# Reading a Helical Patch: A Nanobody Against a DUF1127 Domain-Containing Protein

A single histidine supplies the only aromatic ring on the patch of target considered here. Around it lie leucines, isoleucines and a valine, broken up by small hydroxyl side chains and a few charged ones. The target is a DUF1127 domain-containing protein from Gammaproteobacteria, and the sequence shown may be one domain of it.

Target: MDTSLDGEFSYLDLSKKIVGKLKSLIITWKVRAQSRKHLAEMDSRLLKDIGLTEADRSQEIMKPFWAE

The histidine is H38. Helices supply most of the patch, including S24, I27, T28, V31, S35, L39 and I50, while loops add M42, G51, L52 and E68. Such a surface offers a binder both greasy packing and chances for hydrogen bonds.

The binder is a nanobody, a single antibody domain that usually recognizes its target through three loops, CDR1 to CDR3. Residues are numbered sequentially along each chain.

Starting binder: QVQLVESVGGLVQPGDSLRLSCAASGPAYSLYSIAWFRQVPGKEREFVSHIDLARKAKYADSVEGRFTISRDSAKRTVYLQMNTLAPEDTAAYYCAADLSFYRPSYRAEEYQSWGQGTLVTVSS

Structure prediction before any mutation:
């Protein structure tokens, strides 16, 4: 009886942690993709104004959504 | 170039809490990561905390569990909530911005934009 309740509670806690980590990962991927799109579409003058080169832009926007 | 302005710090007692803010203005603010550093006179600036574009936070070991960094994109402001302050936390606190995107930079030299700094004193 005691192990059943404890095991069920522990499994639920683990499931919540996994779902939370997956949700956080998906949000990170979305923000990363959106930021790289913003960077790719940025006017060259603004890019220079904020101190980035075209090489800096290219290096960042070529990365897949799962890479930092 | 992004401009950063820290809130006024203060004099507090050990165990007190204080919240600093870093207001940012300028083009492309949404692409900047924001960090907090602190400096005691005669020492190098020490990394405190960093928040990236996806609001993922990193902390120095000495402050983890006591400090919380957060970001309000609508107000273009980053906050540092400092709880359980100790005399060792006495320093000038600086916010800094860089286009490191998602990888935190722990070295002050890699940040190009800085606030003027604000003094936090925790009396002993």
């Amino acid at each position: 009886m005691d192990t059943s309740l404890d095991g069920e509670f522990s499994y639920l806690d683990l499931s919540k942690k996994i779902v939370g980590k997956l949700k956080s990962l998906i949000i990170t991927w979305k923000v990363r993709a959106q930021s790289r799109k913003h960077l790719a579409e940025m006017d060259s003058r603004l890019l220079k104004d904020i101190g980035l080169t075209e090489a800096d832009r290219s290096q960042e926007i070529m990365k897949p959504f799962w890479a930092e | 170039q992004v401009q950063l302005v820290e809130s006024v710090g203060g004099l507090v007692q050990p165990g007190d809490s204080l919240r600093l803010s870093c207001a940012a203005s300028g083009p492309a603010y949404s692409l900047y990561s924001i960090a907090w550093f602190r400096q005691v006179p005669g020492k190098e600036r020490e990394f405190v905390s960093h928040i990236d574009l996806a609001r993922k936070a990193k902390y120095a070991d000495s402050v983890e569990g006591r400090f919380t960094i957060s970001r309000d994109s609508a107000k273009r402001t980053v906050y540092l909530q400092m709880n359980t302050l100790a005399p060792e936390d006495t320093a000038a606190y600086y916010c800094a911005a860089d286009l490191s995107f998602y990888r935190p930079s722990y070295r002050a030299e890699e940040y190009q934009s800085w606030g003027q700094g604000t003094l936090v004193t925790v009396s002993s």

Every structure and every binding outcome described here comes from a structure prediction model, not from an experiment. The starting binder, which is the first lead, has no dependable modelled position on the target, so what its side chains touch cannot be stated.

## 1. Y102→T

Y102 sits in CDR3 of the binder. The mutation trades a large aromatic side chain for a small one that keeps a hydroxyl. What Y102 touches in the current lead is unknown.

With Y102→T in place, the binder is predicted to underperform the current lead, which stays unchanged. The variant has no dependable pose either, so no contact explains the drop. Loss of aromatic surface is one possible reason.

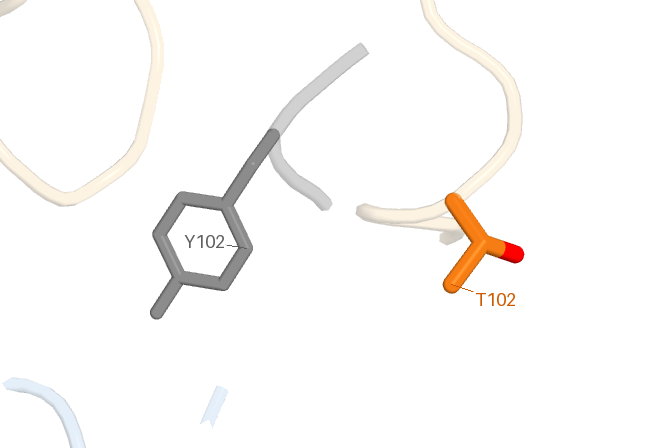
Close-up of Y102→T, old side chain gray and new one orange, with the old binder laid onto the new pose and no target residue near enough to draw. In every panel, a dashed line is a polar contact in that particular model; the discussion ignores those that don't recur across predictions.

## 2. L99→F + F101→L + Y102→L

Three neighbors in CDR3 change together. L99 gains an aromatic ring, while F101 and Y102 lose theirs. The contacts of all three old residues are undefined.

The predicted interaction between the target and this variant suffers, and the current lead is kept. The new side chains have no trustworthy placement, and the three effects cannot be separated. The set keeps the loop nonpolar, so greasiness alone is probably not enough.

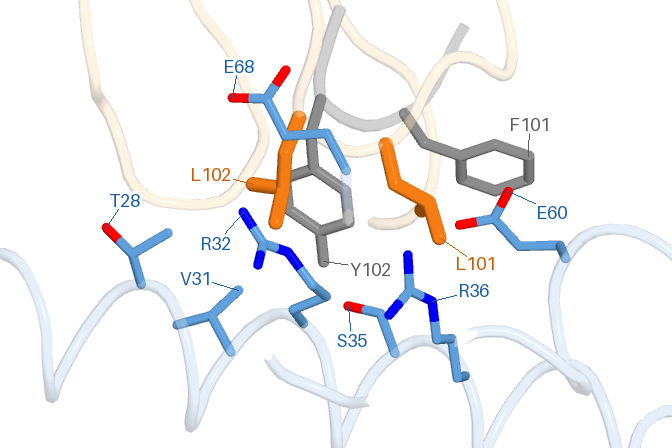
Close-up of Y102→L and F101→L, with T28, V31, R32, S35, R36, E60 and E68 of the target drawn.

## 3. S100→T

S100, also in CDR3, gains one methyl group and keeps its hydroxyl. Its surroundings in the current lead are not reliably modelled.

With S100→T installed, the binder is expected to prove inferior, and the mutation is not carried forward. T100 has no settled position against the target, so the contacts offer no explanation.

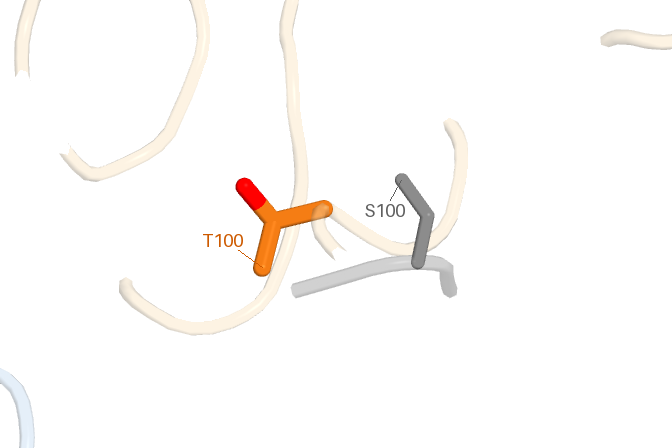
Close-up of S100→T, with no target residue near enough to draw.

## 4. Y106→F

Y106 lies further along CDR3. The mutation removes only its hydroxyl and leaves the ring. Any partner of Y106 is unknown at this stage.

Our calculations indicate that Y106→F disfavors complex formation with the target, so Y106 stays. F106 is no better placed than the tyrosine was, and nothing in the model shows why the hydroxyl would matter.

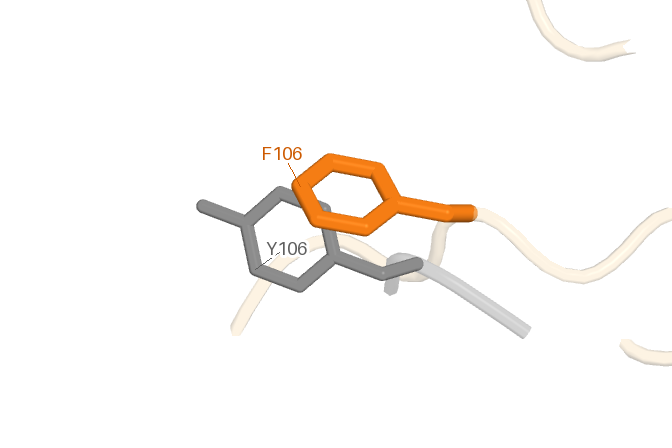
Close-up of Y106→F, with no target residue near enough to draw.

## 5. L31→W + Y32→W + K56→Q

Here CDR1 receives two tryptophans, at positions 31 and 32, while K56 in CDR2 exchanges its positive charge for a neutral amide. None of the old residues has a defined contact.

With these three mutations in place, the binder is predicted to fall short of the current lead, which stands. No reliable pose emerges. Bulk in CDR1 may be part of the trouble, but the variant cannot separate that from the change at position 56.

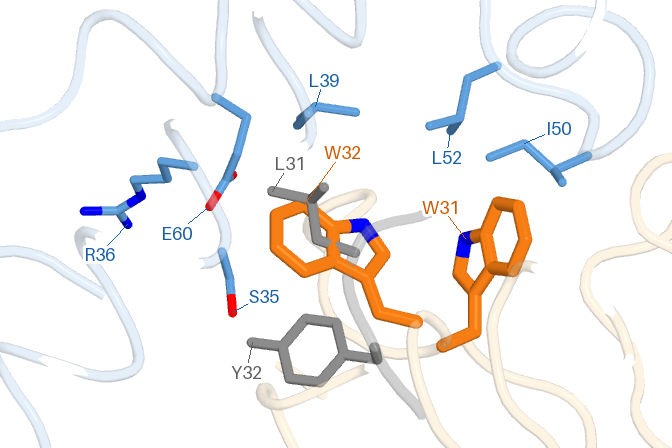
Close-up of L31→W and Y32→W, with the old binder laid onto the new pose and S35, R36, L39, I50, L52 and E60 of the target drawn.

## 6. L31→R

Now L31 changes alone, from a nonpolar side chain to a long, positively charged one. What the leucine touches is still undefined.

The modelled interaction between the target and the L31→R variant suffers, and L31 is retained. R31 has no dependable partner. A charge may simply suit this position less well than a greasy side chain, though no contact confirms it.

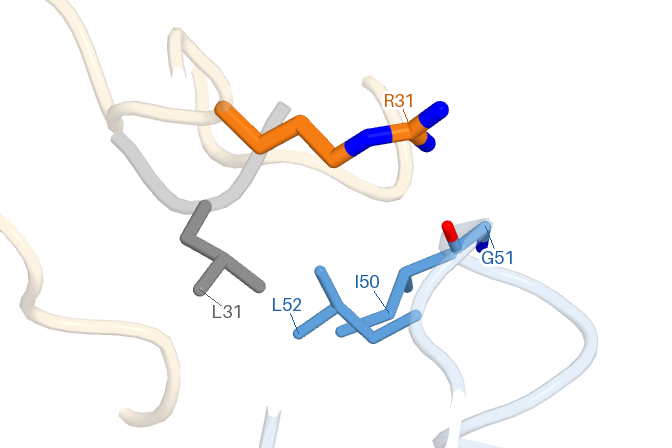
Close-up of L31→R, with the old binder laid onto the new pose and I50, G51 and L52 of the target drawn.

## 7. L31→H + L53→F + Y102→V

This variant touches all three loops: L31 in CDR1 becomes a polar ring, L53 in CDR2 an aromatic one, and Y102 in CDR3 a small aliphatic side chain. Their starting contacts are unknown.

With the trio installed, the binder is expected to prove inferior, and none of it is kept. The pose remains unreliable, so the result cannot be assigned to any one position.

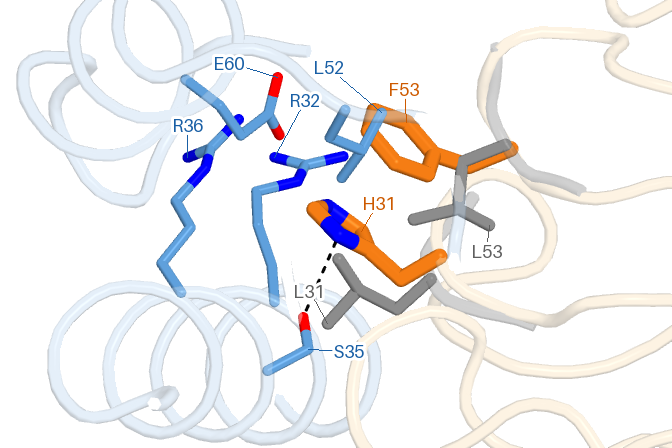
Close-up of L31→H and L53→F, with the old binder laid onto the new pose and R32, S35, R36, L52 and E60 of the target drawn.

## 8. S33→I + K56→N + D98→R

Again each loop changes. S33 in CDR1 becomes greasy, K56 in CDR2 loses its charge for a short amide, and D98 in CDR3 switches from negative to positive. No old contact is defined.

Our calculations indicate that this combination strongly favors complex formation with the target. All three mutations are carried forward as the new current lead. N56 now hydrogen-bonds to S24 and T28 of the target, a natural match between an amide and hydroxyl side chains. I33 and R98 make no lasting target contact. Still, the mutations arrive together, so N56 cannot be given sole credit.

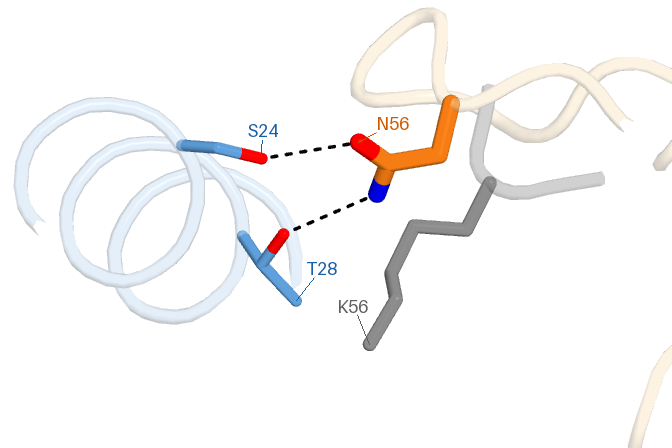
Close-up of K56→N, with S24 and T28 of the target drawn.

## 9. Y106→F

The hydroxyl of Y106 is removed again, this time from the new lead, where Y106 has no steady target contact.

With Y106→F in place, the binder is predicted to match the current lead, which is left as it is. F106 also stays clear of the target, which fits the lack of effect.

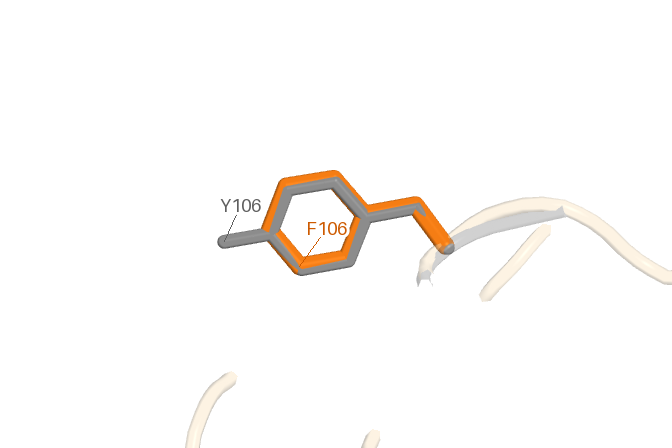
Close-up of Y106→F in the new lead, with no target residue near enough to draw.

## 10. N56→Q

N56 hydrogen-bonds to S24 and T28 of the target. Glutamine keeps the amide but extends the side chain.

The predicted interaction between the target and the N56→Q variant is essentially unaffected, and N56 remains. Q56 keeps the hydrogen bond to T28 but not the one to S24, and nearby A54 no longer packs against T28 and V31. The retained amide probably helps the variant hold level despite these losses.

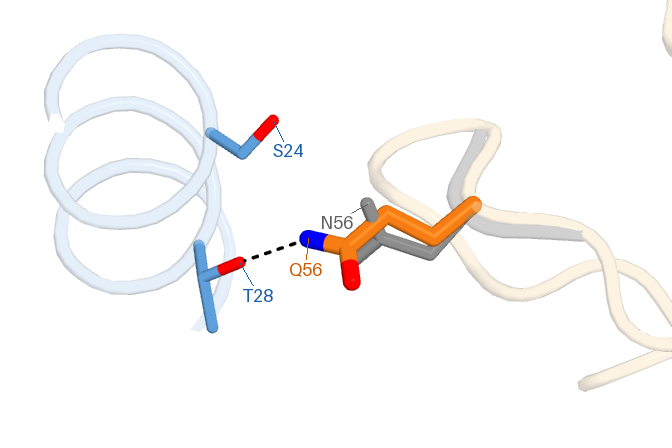
Close-up of N56→Q, with S24 and T28 of the target drawn.

## 11. S100→T

The extra methyl group at position 100 returns, now in the current lead, where S100 has no steady target contact.

With S100→T installed, the binder is expected to prove superior by a clear margin, and the mutation is carried forward. T100 only grazes S35 of the target. The added methyl may help a little there, but so slight a contact hardly accounts for the gain.

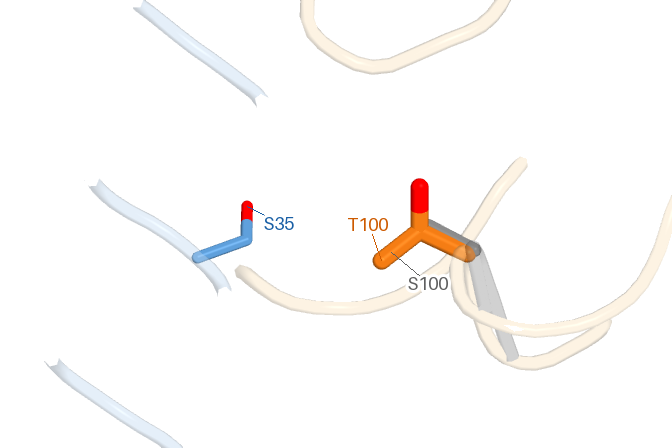
Close-up of S100→T in the current lead, with S35 of the target drawn.

## 12. Y106→F

Y106 is tested once more, alongside T100. It still has no steady contact with the target.

Our calculations indicate that Y106→F is neutral toward complex formation, and the current lead keeps its tyrosine. F106 makes no steady contact either, so the hydroxyl appears dispensable in this setting.

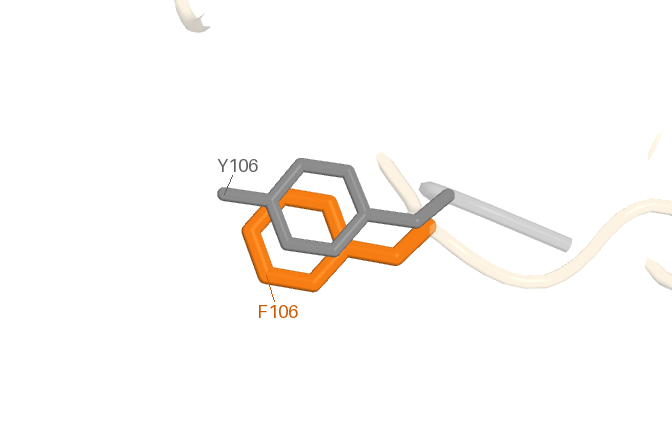
Close-up of Y106→F alongside T100, with no target residue near enough to draw.

## 13. R55→G

R55 sits in CDR2 between A54 and N56, but does not itself hold on to the target. Glycine removes its entire side chain and charge.

With R55→G in place, the binder is predicted to perform on a par with the current lead, which is retained. G55 makes no steady contact, consistent with a side chain that contributes little to the interface.

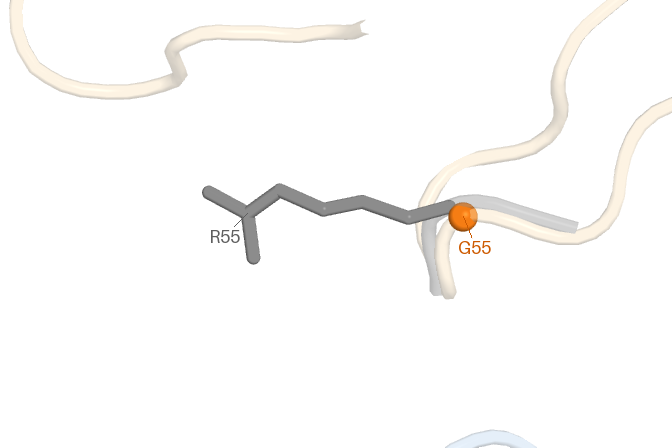
Close-up of R55→G, with no target residue near enough to draw.

## 14. L31→F + L53→Y + A54→M

All three old residues pack against the target: L31 on S35 and H38, L53 on V31, and A54 on I27, T28 and V31. Each mutation brings in a larger side chain.

The modelled interaction between the target and this variant suffers badly, and the current lead stays. The dependable pose is lost, so no new contacts can be read. Crowding is a plausible cause, but the variant does not show which position is responsible.

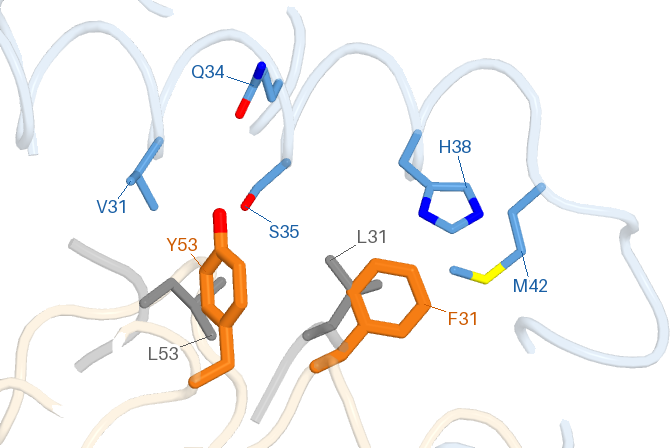
Close-up of L31→F and L53→Y, with V31, Q34, S35, H38 and M42 of the target drawn.

## 15. A54→L + N56→H + L99→I

A54 packs on I27, T28 and V31, N56 hydrogen-bonds to S24 and T28, and L99 packs on I50 and L52. The mutations enlarge the first, replace the second's amide with a ring, and reshape the third.

With these mutations installed, the binder is expected to prove far inferior, and none is kept. Again the pose is no longer reliable. Extra bulk at position 54 or loss of the amide could contribute, but neither is isolated.

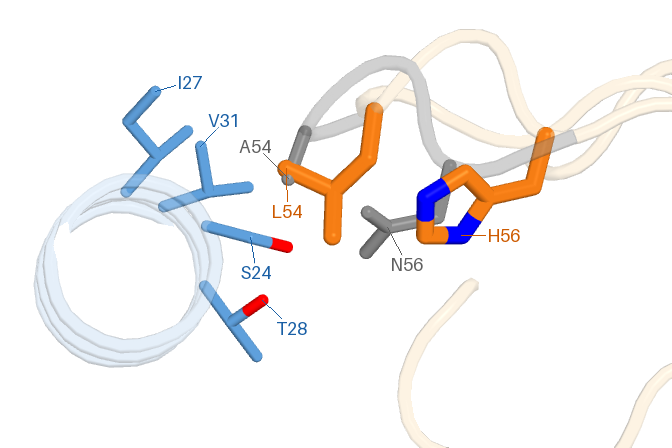
Close-up of A54→L and N56→H, with S24, I27, T28 and V31 of the target drawn.

## 16. A54→G + F101→E + Y102→K

A54 packs as before, F101 packs on S35, L39 and E60, and Y102 lightly brushes G51 and L52. The mutations strip A54 of its methyl group and put opposite charges at positions 101 and 102.

Our calculations indicate that the combination strongly disfavors complex formation, and the current lead stands. No trustworthy pose remains. A negative charge at position 101, where the target presents L39 and E60, is a likely liability, though its share of the loss is unknown.

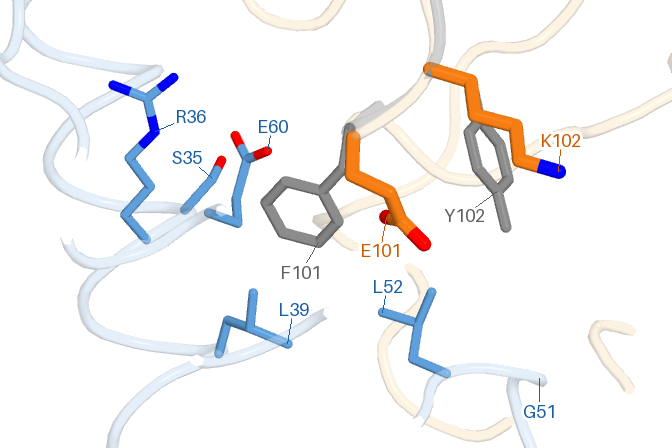
Close-up of F101→E and Y102→K, with the variant laid onto the earlier design's pose and S35, R36, L39, G51, L52 and E60 of the target drawn.

## The best design

The best design overall carries S33→I, K56→N, D98→R and S100→T.

Final binder: QVQLVESVGGLVQPGDSLRLSCAASGPAYSLYIIAWFRQVPGKEREFVSHIDLARNAKYADSVEGRFTISRDSAKRTVYLQMNTLAPEDTAAYYCAARLTFYRPSYRAEEYQSWGQGTLVTVSS

It is predicted to be far better than the starting binder, with moderate confidence in the modelled interface. Beyond the CDR contacts already described, P27 packs on L46 of the target, and the backbone of Q1 hydrogen-bonds to D49.

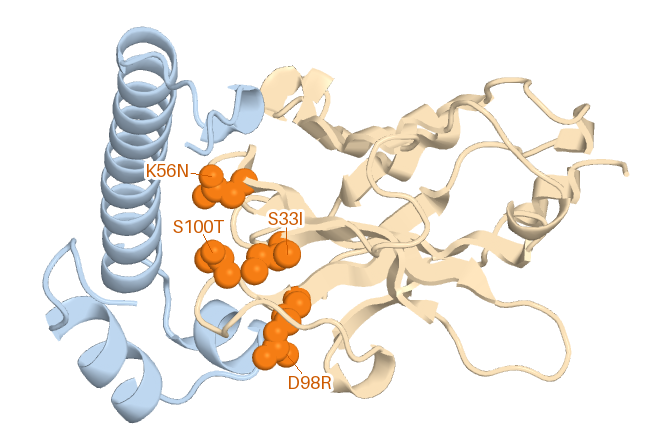
The whole final complex, target pale blue and binder pale orange, with the side chains that differ from the start shown as orange spheres.

## What this target wants from a binder

The predictions favor a greasy interface with one well-placed polar anchor. L31, L53, L99 and F101 of the binder supply nonpolar packing. Leucine is the safest choice at position 31: arginine alone is predicted to do worse, as are the combinations carrying tryptophan, histidine or phenylalanine. Replacements at 53, 99 and 101 also fare poorly, but always in company, so their individual costs remain open.

Position 54 appears to suit a small alanine, since combinations with glycine, leucine or methionine all fail, though none tests the position alone. Position 56 favors a neutral amide facing S24 and T28. Asparagine and glutamine are predicted to be equivalent in the bound pose, while histidine appears only in a failed combination.

Context matters too. S100→T is predicted to hurt the starting binder yet help the later lead, and Y106→F goes from harmful to neutral. R55 seems free to change. The predictions advise against adding bulk across the CDR1 and CDR2 contacts, or charge to the greasy ones, and favor testing combined mutations singly before blaming any one of them.